Interviewer: What is the target, and where does the binder sit on it?

Designer: The target is a bacterial phosphoesterase. The site combines a helical stretch rich in aromatic side chains with neighbouring loops that mix hydrophobic and polar residues. Every structure and binding verdict here comes from computation rather than experiment.

Interviewer: The target sequence is: MKSFKIGVISDTHVPDRSPEISQDFLETIKSEKVDLLLHAGDISVPQVLSLLESIAPVKAVIGNRDFLLLGKIPMVLQFEVFGVKFGLMHGHMNFFIYWFDKFQYILRGYDRERYTSRLSKATPDANVIIFGHTHHAENFWQNDILYFNPGSITYGDTLTRQRTWGLIEVYENGQVSGKIISCG

The starting design, a 69-residue minibinder with two helices joined by a loop, is: QSEKELEKMIYMREIAELFREMLKLSAILEKIYESGMASEEAYKLGEEIFNEQERLFDRIAETVKKMRQ

The two are predicted to dock like this:
């Protein structure tokens, strides 16, 4: 069955948290021969996007650290592959919600549904919602929506420092599968 | 009336004041983002604001911890 292969990365933070994207990753993503690359924000310089465009077409959204990309990429992006509707956003929403969420975390801990509720409202027709921001890799179904966070290939998870990225395959019959891949 | 209730009110007021300062800083970040103008000056200012917000948040977290003791 024919599929459309999507590489998914987020929170690269070049150069504010990491000096560059590793050559090992670039060789790996090139070998996957993806049809599309997605960047879910916190990039942080246009040169990262240029580098990714040399590998495949890129769709990207602005994160909370992307001051150097203002006016160049959107906050929320929607697209469709084989009838599957995608929502792409960083997930910080705005700088008020950003700090409100951190405050709620210290009071009540992590509440996944609070995040997914906001994400789904921002792209109400989406079958797949791709986000970043937390640096935590997530790949799960909720209410018939696939929620996918690739984590970070540079800084990694804030707690474990595990570096990750994602692959999503969309099949011509409308089936979708997602996979989180650890960087070695 | 109770000593515990008064102490909690003091902590909640401090949290509210710190959070109010956080919101003022967030308003500046929102204006920078709404401008749609990328610049090195916006990047530097954004970094400075995030650093200050992190300091304020650390104080909020500490105050919450004290309030729960």
């Amino acid at each position: 069955m024919k599929s459309f292969k999507i590489g998914v990365i987020s929170d690269t933070h070049v150069p504010d948290r990491s000096p560059e994207i590793s050559q090992d990753f670039l060789e790996t993503i090139k070998s996957e021969k993806v049809d599309l690359l997605l960047h879910a924000g916190d990039i942080s310089v246009p040169q990262v996007l240029s580098l990714l465009e040399s590998i495949a077409p890129v769709k990207a959204v602005i994160g909370n650290r992307d001051f150097l990309l203002l006016g160049k990429i959107p906050m929320v992006l929607q697209f469709e592959v084989f009838g599957v509707k995608f929502g792409l956003m960083h997930g910080h929403m705005n700088f008020f919600i950003y700090w409100f969420d951190k405050f709620q975390y210290i009071l009540r801990g992590y509440d996944r549904e609070r995040y997914t509720s906001r994400l789904s409202k921002a792209t109400p027709d989406a079958n797949v919602i791709i986000f970043g921001h937390t640096h935590h890799a997530e790949n799960f179904w909720q209410n018939d929506i696939l929620y996918f966070n690739p984590g970070s290939i540079t800084y990694g998870d804030t707690l474990t420092r595990q570096r990750t990225w994602g692959l999503i395959e969309v099949y011509e019959n409308g089936q979708v599968s997602g996979k989180i891949i650890s960087c070695g | 009336q109770s000593e515990k209730e008064l102490e909690k009110m003091i902590y909640m007021r401090e949290i509210a004041e710190l959070f109010r300062e956080m919101l003022k800083l967030s308003a500046i970040l929102e204006k920078i983002y709404e401008s749609g103008m990328a610049s090195e000056e916006a990047y530097k200012l954004g970094e400075e604001i995030f650093n200050e917000q992190e300091r304020l948040f650390d104080r909020i977290a500490e105050t919450v911890k004290k309030m729960r003791q």

Each round mutates the template, the best design so far. Round 1 is I15Y, in the binder's first helix, where I15 has no steady target contact. Is the target predicted to be bound less tightly?

Designer: No, about equally tightly, so the template stays. Y15 finds no steady partner either. Binder F19 loses its contact with target F103, at no evident cost.

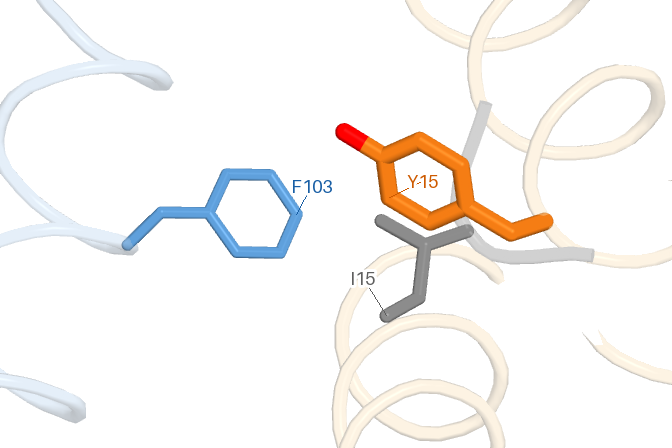
I15Y near target F103, with the old side chain gray, the new one orange and the target blue. These views use one predicted model apiece and draw its polar contacts as dashes; the text counts only contacts that most of the models share.

Interviewer: Round 2 pairs I32W with F50Y. I32, in the first helix, touches target F67, while F50, in the second, nestles among target N64, R65, F67, F95, Y98 and W99. Does this variant retain less predicted affinity than the template?

Designer: Yes, it retains less, and neither mutation is kept. W32 still touches F67, but Y50 keeps only R65 and Y98. The added hydroxyl may suit that largely aromatic pocket poorly, though the bulk of W32 could also contribute.

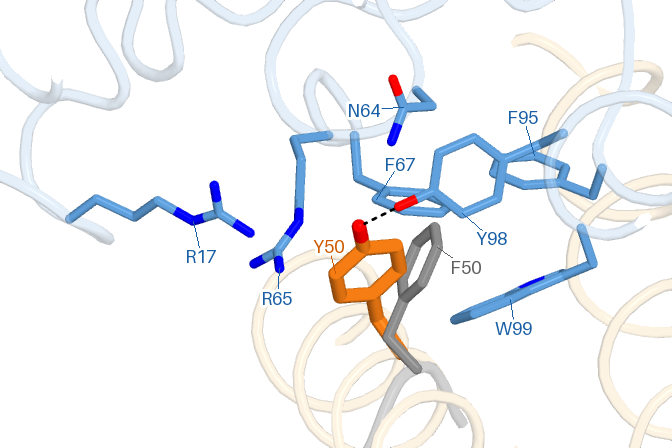
F50Y among target R65, F67, F95, Y98 and W99.

Interviewer: Round 3 is L23M, in the first helix, where the leucine rests against target F96. What's the computed binding verdict?

Designer: Favorable: stronger predicted binding, and L23M enters the template. M23 keeps F96 and also reaches target W99, while binder F19 gains W99 and binder A27 gains F96. The longer, flexible methionine probably fits between the two rings better than a branched leucine.

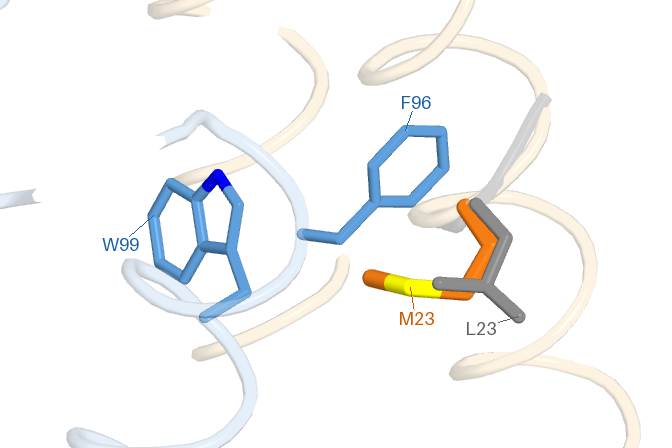
L23M beside target F96 and W99.

Interviewer: Round 4 is E47N, replacing a second-helix glutamate that forms a salt bridge with target R65. Should we expect the target to be held less tightly?

Designer: No, about as tightly in the prediction, so E47 stays. N47 hydrogen-bonds to R65, and binder Y33 gains a hydrogen bond to that arginine's backbone. These may make up for the lost charge pair.

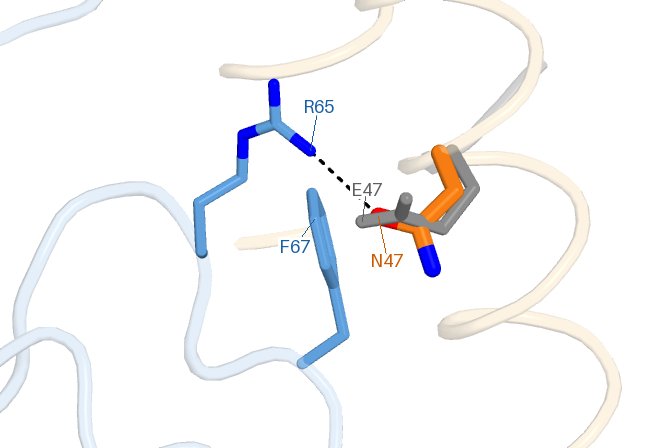
E47N beside target R65 and F67.

Interviewer: Round 5 is F19M. This first-helix phenylalanine now lies against target W99 and F103. Does the variant have less modelled affinity than the template?

Designer: Yes, it has less, and it is set aside. M19 touches only F103. Binder M22 gains F103 too, but binder I15, A27 and E54 lose their respective contacts with target F103, F96 and R65. A rigid ring at position 19 may help seat the binder as a whole.

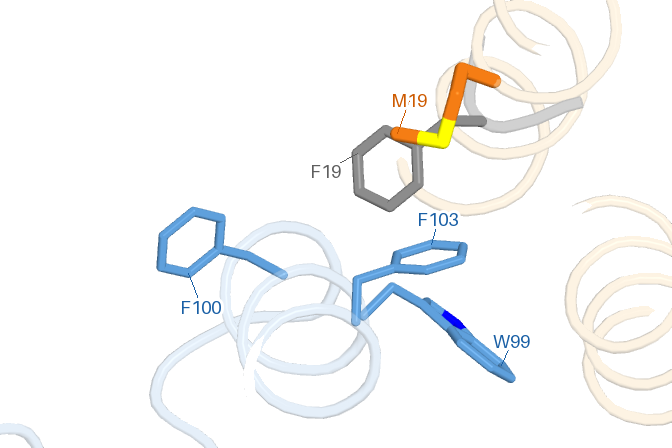
F19M beside target W99, F100 and F103.

Interviewer: Round 6 combines F19Y and M22I. F19 touches target W99 and F103, and M22, a helical turn away, touches W99. What verdict does the prediction give?

Designer: Favorable: binding is predicted to strengthen, and both mutations join L23M in the template. Y19 touches F103 but not W99, I22 keeps W99, and binder E47 now sits near the like-charged target D16. Those contacts don't explain the gain, and neither mutation can be credited alone.

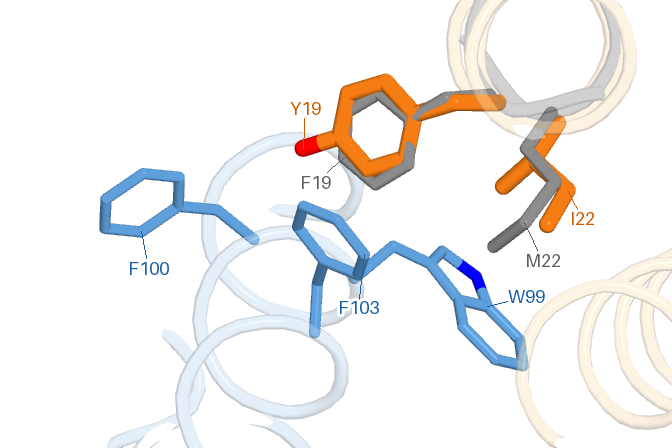
F19Y and M22I beside target W99, F100 and F103.

Interviewer: Round 7 brings L25K and Y43D. L25, in the first helix, has no steady target contact, and Y43, in the second, leans on target F67 and L68. Is a looser hold predicted?

Designer: No, much the same hold, and the template is unchanged. K25 has no steady partner, and D43 still touches both residues. The ring at position 43 appears dispensable.

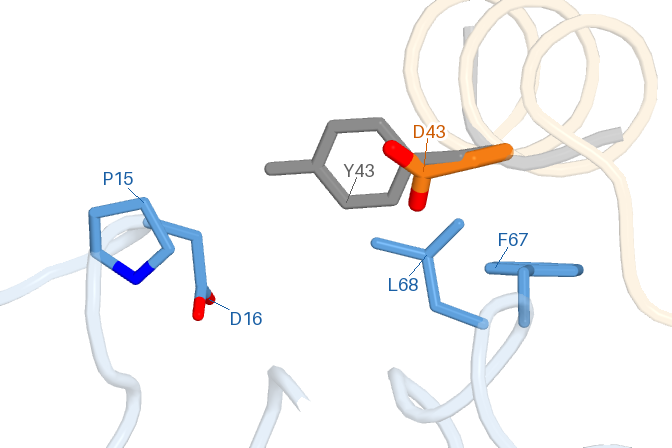
Y43D near target P15, D16, F67 and L68.

Interviewer: Round 8 is Y19L with Q53Y. Y19 touches target F103, while Q53, in the second helix, lies against target W99 and hydrogen-bonds to it. Does this variant keep less computed affinity?

Designer: Yes, it keeps less, so both are dropped. L19 touches W99 and F103, while Y53 leaves W99 for target Y98. Binder A61 and V64 gain contacts around target I106, but binder S26 loses its hydrogen bond to the target F95 backbone, and binder A27 loses target F96. The missing hydrogen bonds, the missing ring at 19, or both could be responsible.

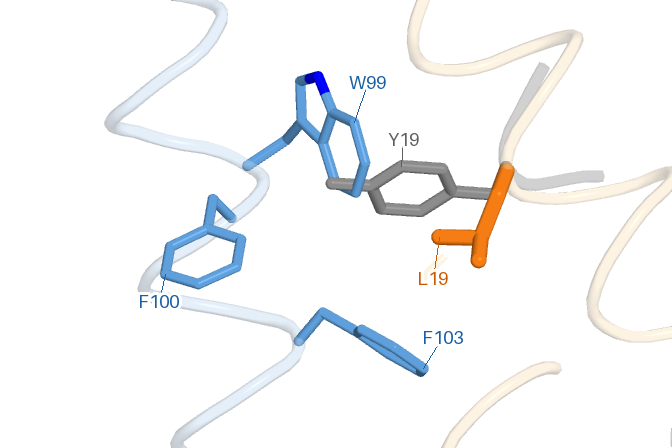
Y19L beside target W99, F100 and F103.

Interviewer: Round 9 changes the binder's loop with M37I and A38G. M37 only grazes target L70, and A38 touches target L68 and L70. What's the modelled verdict?

Designer: Indifferent: no real change in predicted binding, so the template stands. I37 brushes target F67 and L70, and G38 exchanges alanine's packing for a hydrogen bond between its backbone and that of L70. It may be an even trade.

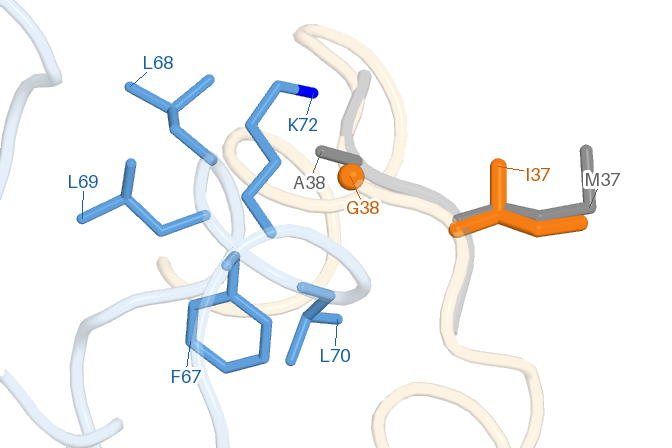
A38G and M37I near target F67, L68 and L70.

Interviewer: Round 10 pairs L29W with Q53L. L29, in the first helix, sits against target F67 and F95, and Q53 has its packing and hydrogen bond with target W99. Is the target expected to be bound less tightly?

Designer: Yes, far less tightly in the prediction, and neither is kept. The binder can't be placed reliably, so there are no new contacts to describe. Tryptophan may overcrowd the space at 29, and leucine's side chain cannot hydrogen-bond to W99, but their effects can't be separated.

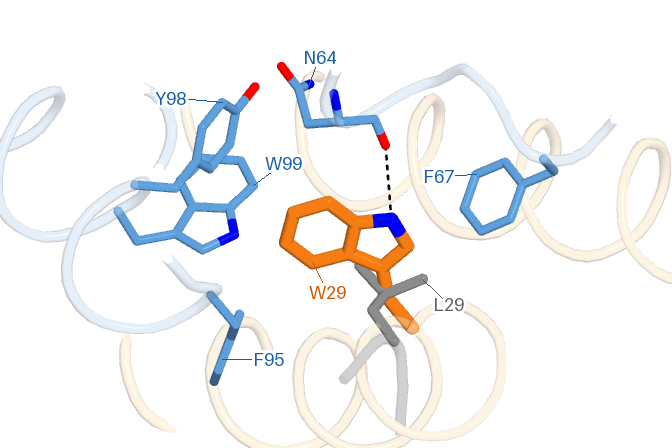
L29W with target N64, F67, F95, Y98 and W99.

Interviewer: Round 11 is E5D, early in the first helix, where E5 makes no lasting target contact. Does the variant retain less predicted affinity?

Designer: No, it retains about the same, and E5 stays. D5 has no steady partner either, so shortening the side chain while keeping its charge probably leaves the interface alone.

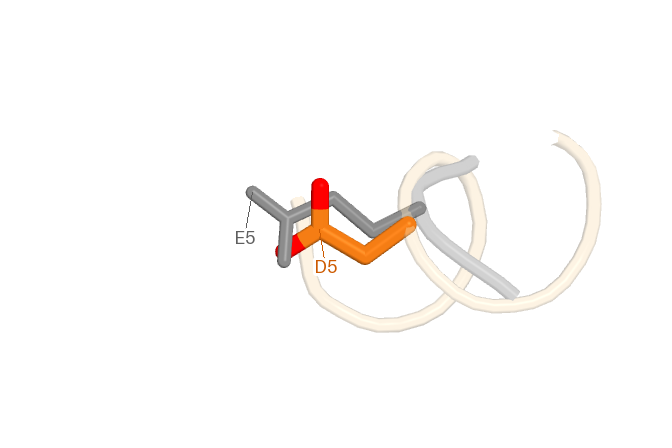
E5D, with no target residue close enough to be drawn.

Interviewer: Round 12 combines A38G and Y43D. In and near the binder's loop, A38 touches target L68 and L70, and Y43 touches target F67 and L68. What's the verdict on this pair?

Designer: Indifferent: computed binding hardly changes, and neither is adopted. G38 again bonds to the L70 backbone, and D43 keeps both neighbours. Among other shifts, binder E54 switches its salt bridge from target R65 to R17. This edge of the interface seems tolerant.

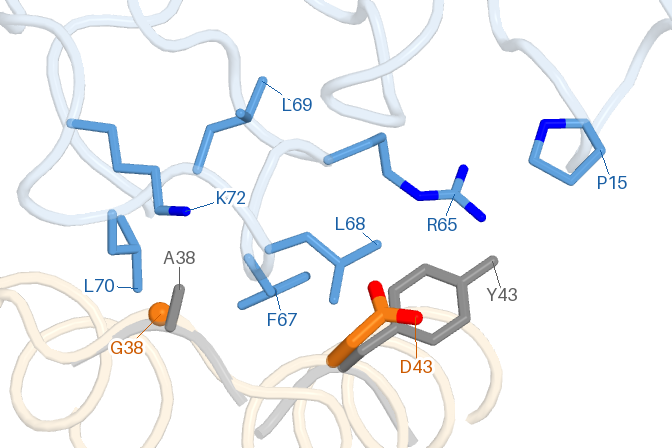
A38G and Y43D near target R65, F67, L68 and L70.

Interviewer: Round 13 is Y19N with F57L. Y19 touches target F103, and F57, in the second helix, spans target W99, K102, F103 and I106. Will the modelled grip be looser?

Designer: Yes, looser, so the template keeps both rings. N19 scarcely reaches F103, and L57 loses it while keeping the others. Binder A61 and V64 gain I106, and binder E54 pairs with K102 instead of target R65. Poorer coverage of F103 is a plausible cause, with either mutation or both to blame.

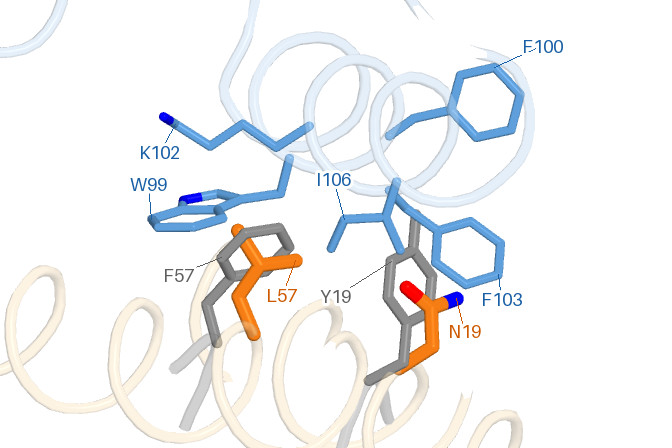
F57L and Y19N beside target W99, K102, F103 and I106.

Interviewer: Round 14 is E30V. This first-helix glutamate lies along target N94, F95 and F96 and hydrogen-bonds to the F95 backbone. Is the variant expected to hold less affinity than the template?

Designer: Yes, far less, and E30 stays. V30 touches only F96. Binder A27 loses F96, and binder Y33 loses its packing and backbone hydrogen bond with target G63. Glutamate probably anchors the helix by reaching the target backbone, which a short, nonpolar valine cannot do.

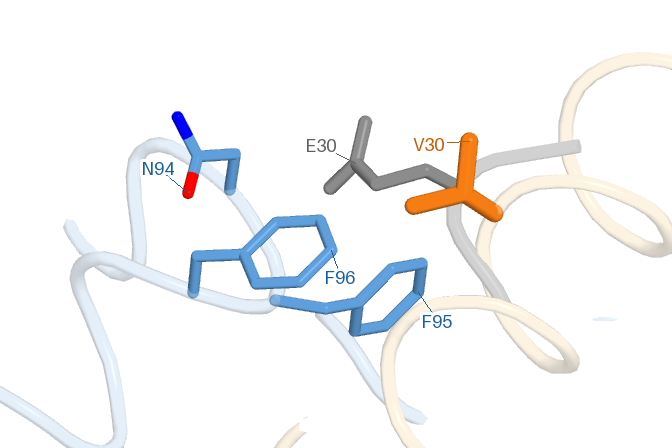
E30V beside target N94, F95 and F96.

Interviewer: Round 15 takes M37I alone, at the loop position that grazes target L70. How does the prediction judge it?

Designer: As indifferent: no real change in expected binding, so M37 remains. I37 also just brushes L70, probably too lightly to matter.

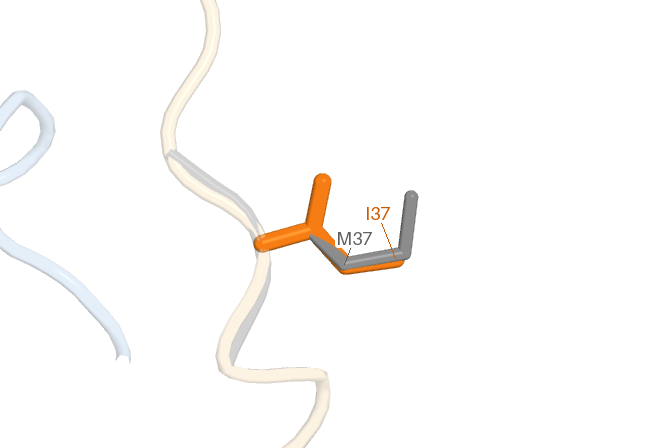
M37I, with no target residue near enough to appear.

Interviewer: Round 16 joins M37I with E47N. M37 skims target L70, and E47 pairs with target R65 while lying near the negative target D16. Is the target predicted to be bound less tightly?

Designer: No, about equally tightly, and the template holds. I37 lightly touches target F67 and L70, and N47 only brushes R65 and F67. Relief from repulsion may offset the lost salt bridge, or position 47 may simply contribute little.

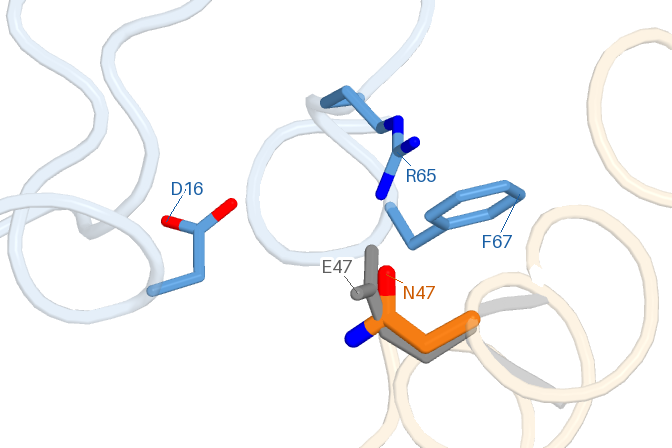
E47N near target D16, R65 and F67.

Interviewer: Which design comes out best overall?

Designer: The template from round 6, carrying F19Y, M22I and L23M. It is predicted to bind far better than the start, with a confidently modelled interface. Its sequence is: QSEKELEKMIYMREIAELYREIMKLSAILEKIYESGMASEEAYKLGEEIFNEQERLFDRIAETVKKMRQ

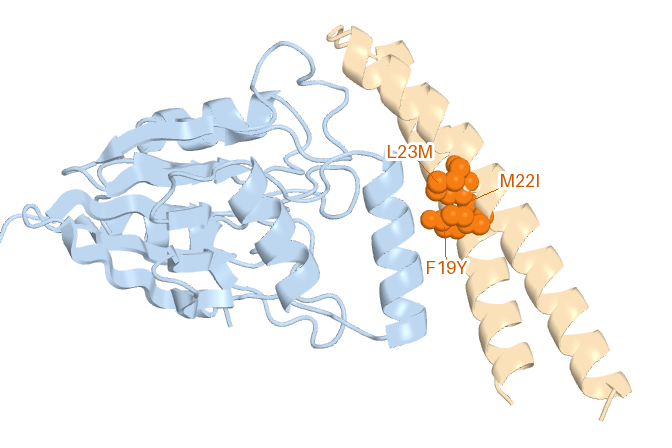
The final complex, with the target pale blue, the binder pale orange and the side chains that differ from the start as orange spheres.

Interviewer: So what does this target want from a binder?

Designer: The predictions favor hydrophobic cover for the target's F96, W99 and F103. On the binder, that means a flexible methionine at 23, the only gain traced to a single mutation, and aromatic rings at 19 and probably 50 and 57. Y19 and I22 are favored as a pair.

They also favor polar anchors amid that packing. Binder E30, bonded to the target F95 backbone, has the clearest support. Binder Q53, bonded to target W99, looks useful, though it is only replaced alongside other mutations. Binder S26 and Y33 also bond to the target backbone, but are never varied.

The mutations tried at binder positions 5, 15, 25, 37, 38, 43 and 47 make little predicted difference. The changes to avoid are valine at 30 and L29W with Q53L above all, followed by giving up the ring at 19 and pairing I32W with F50Y.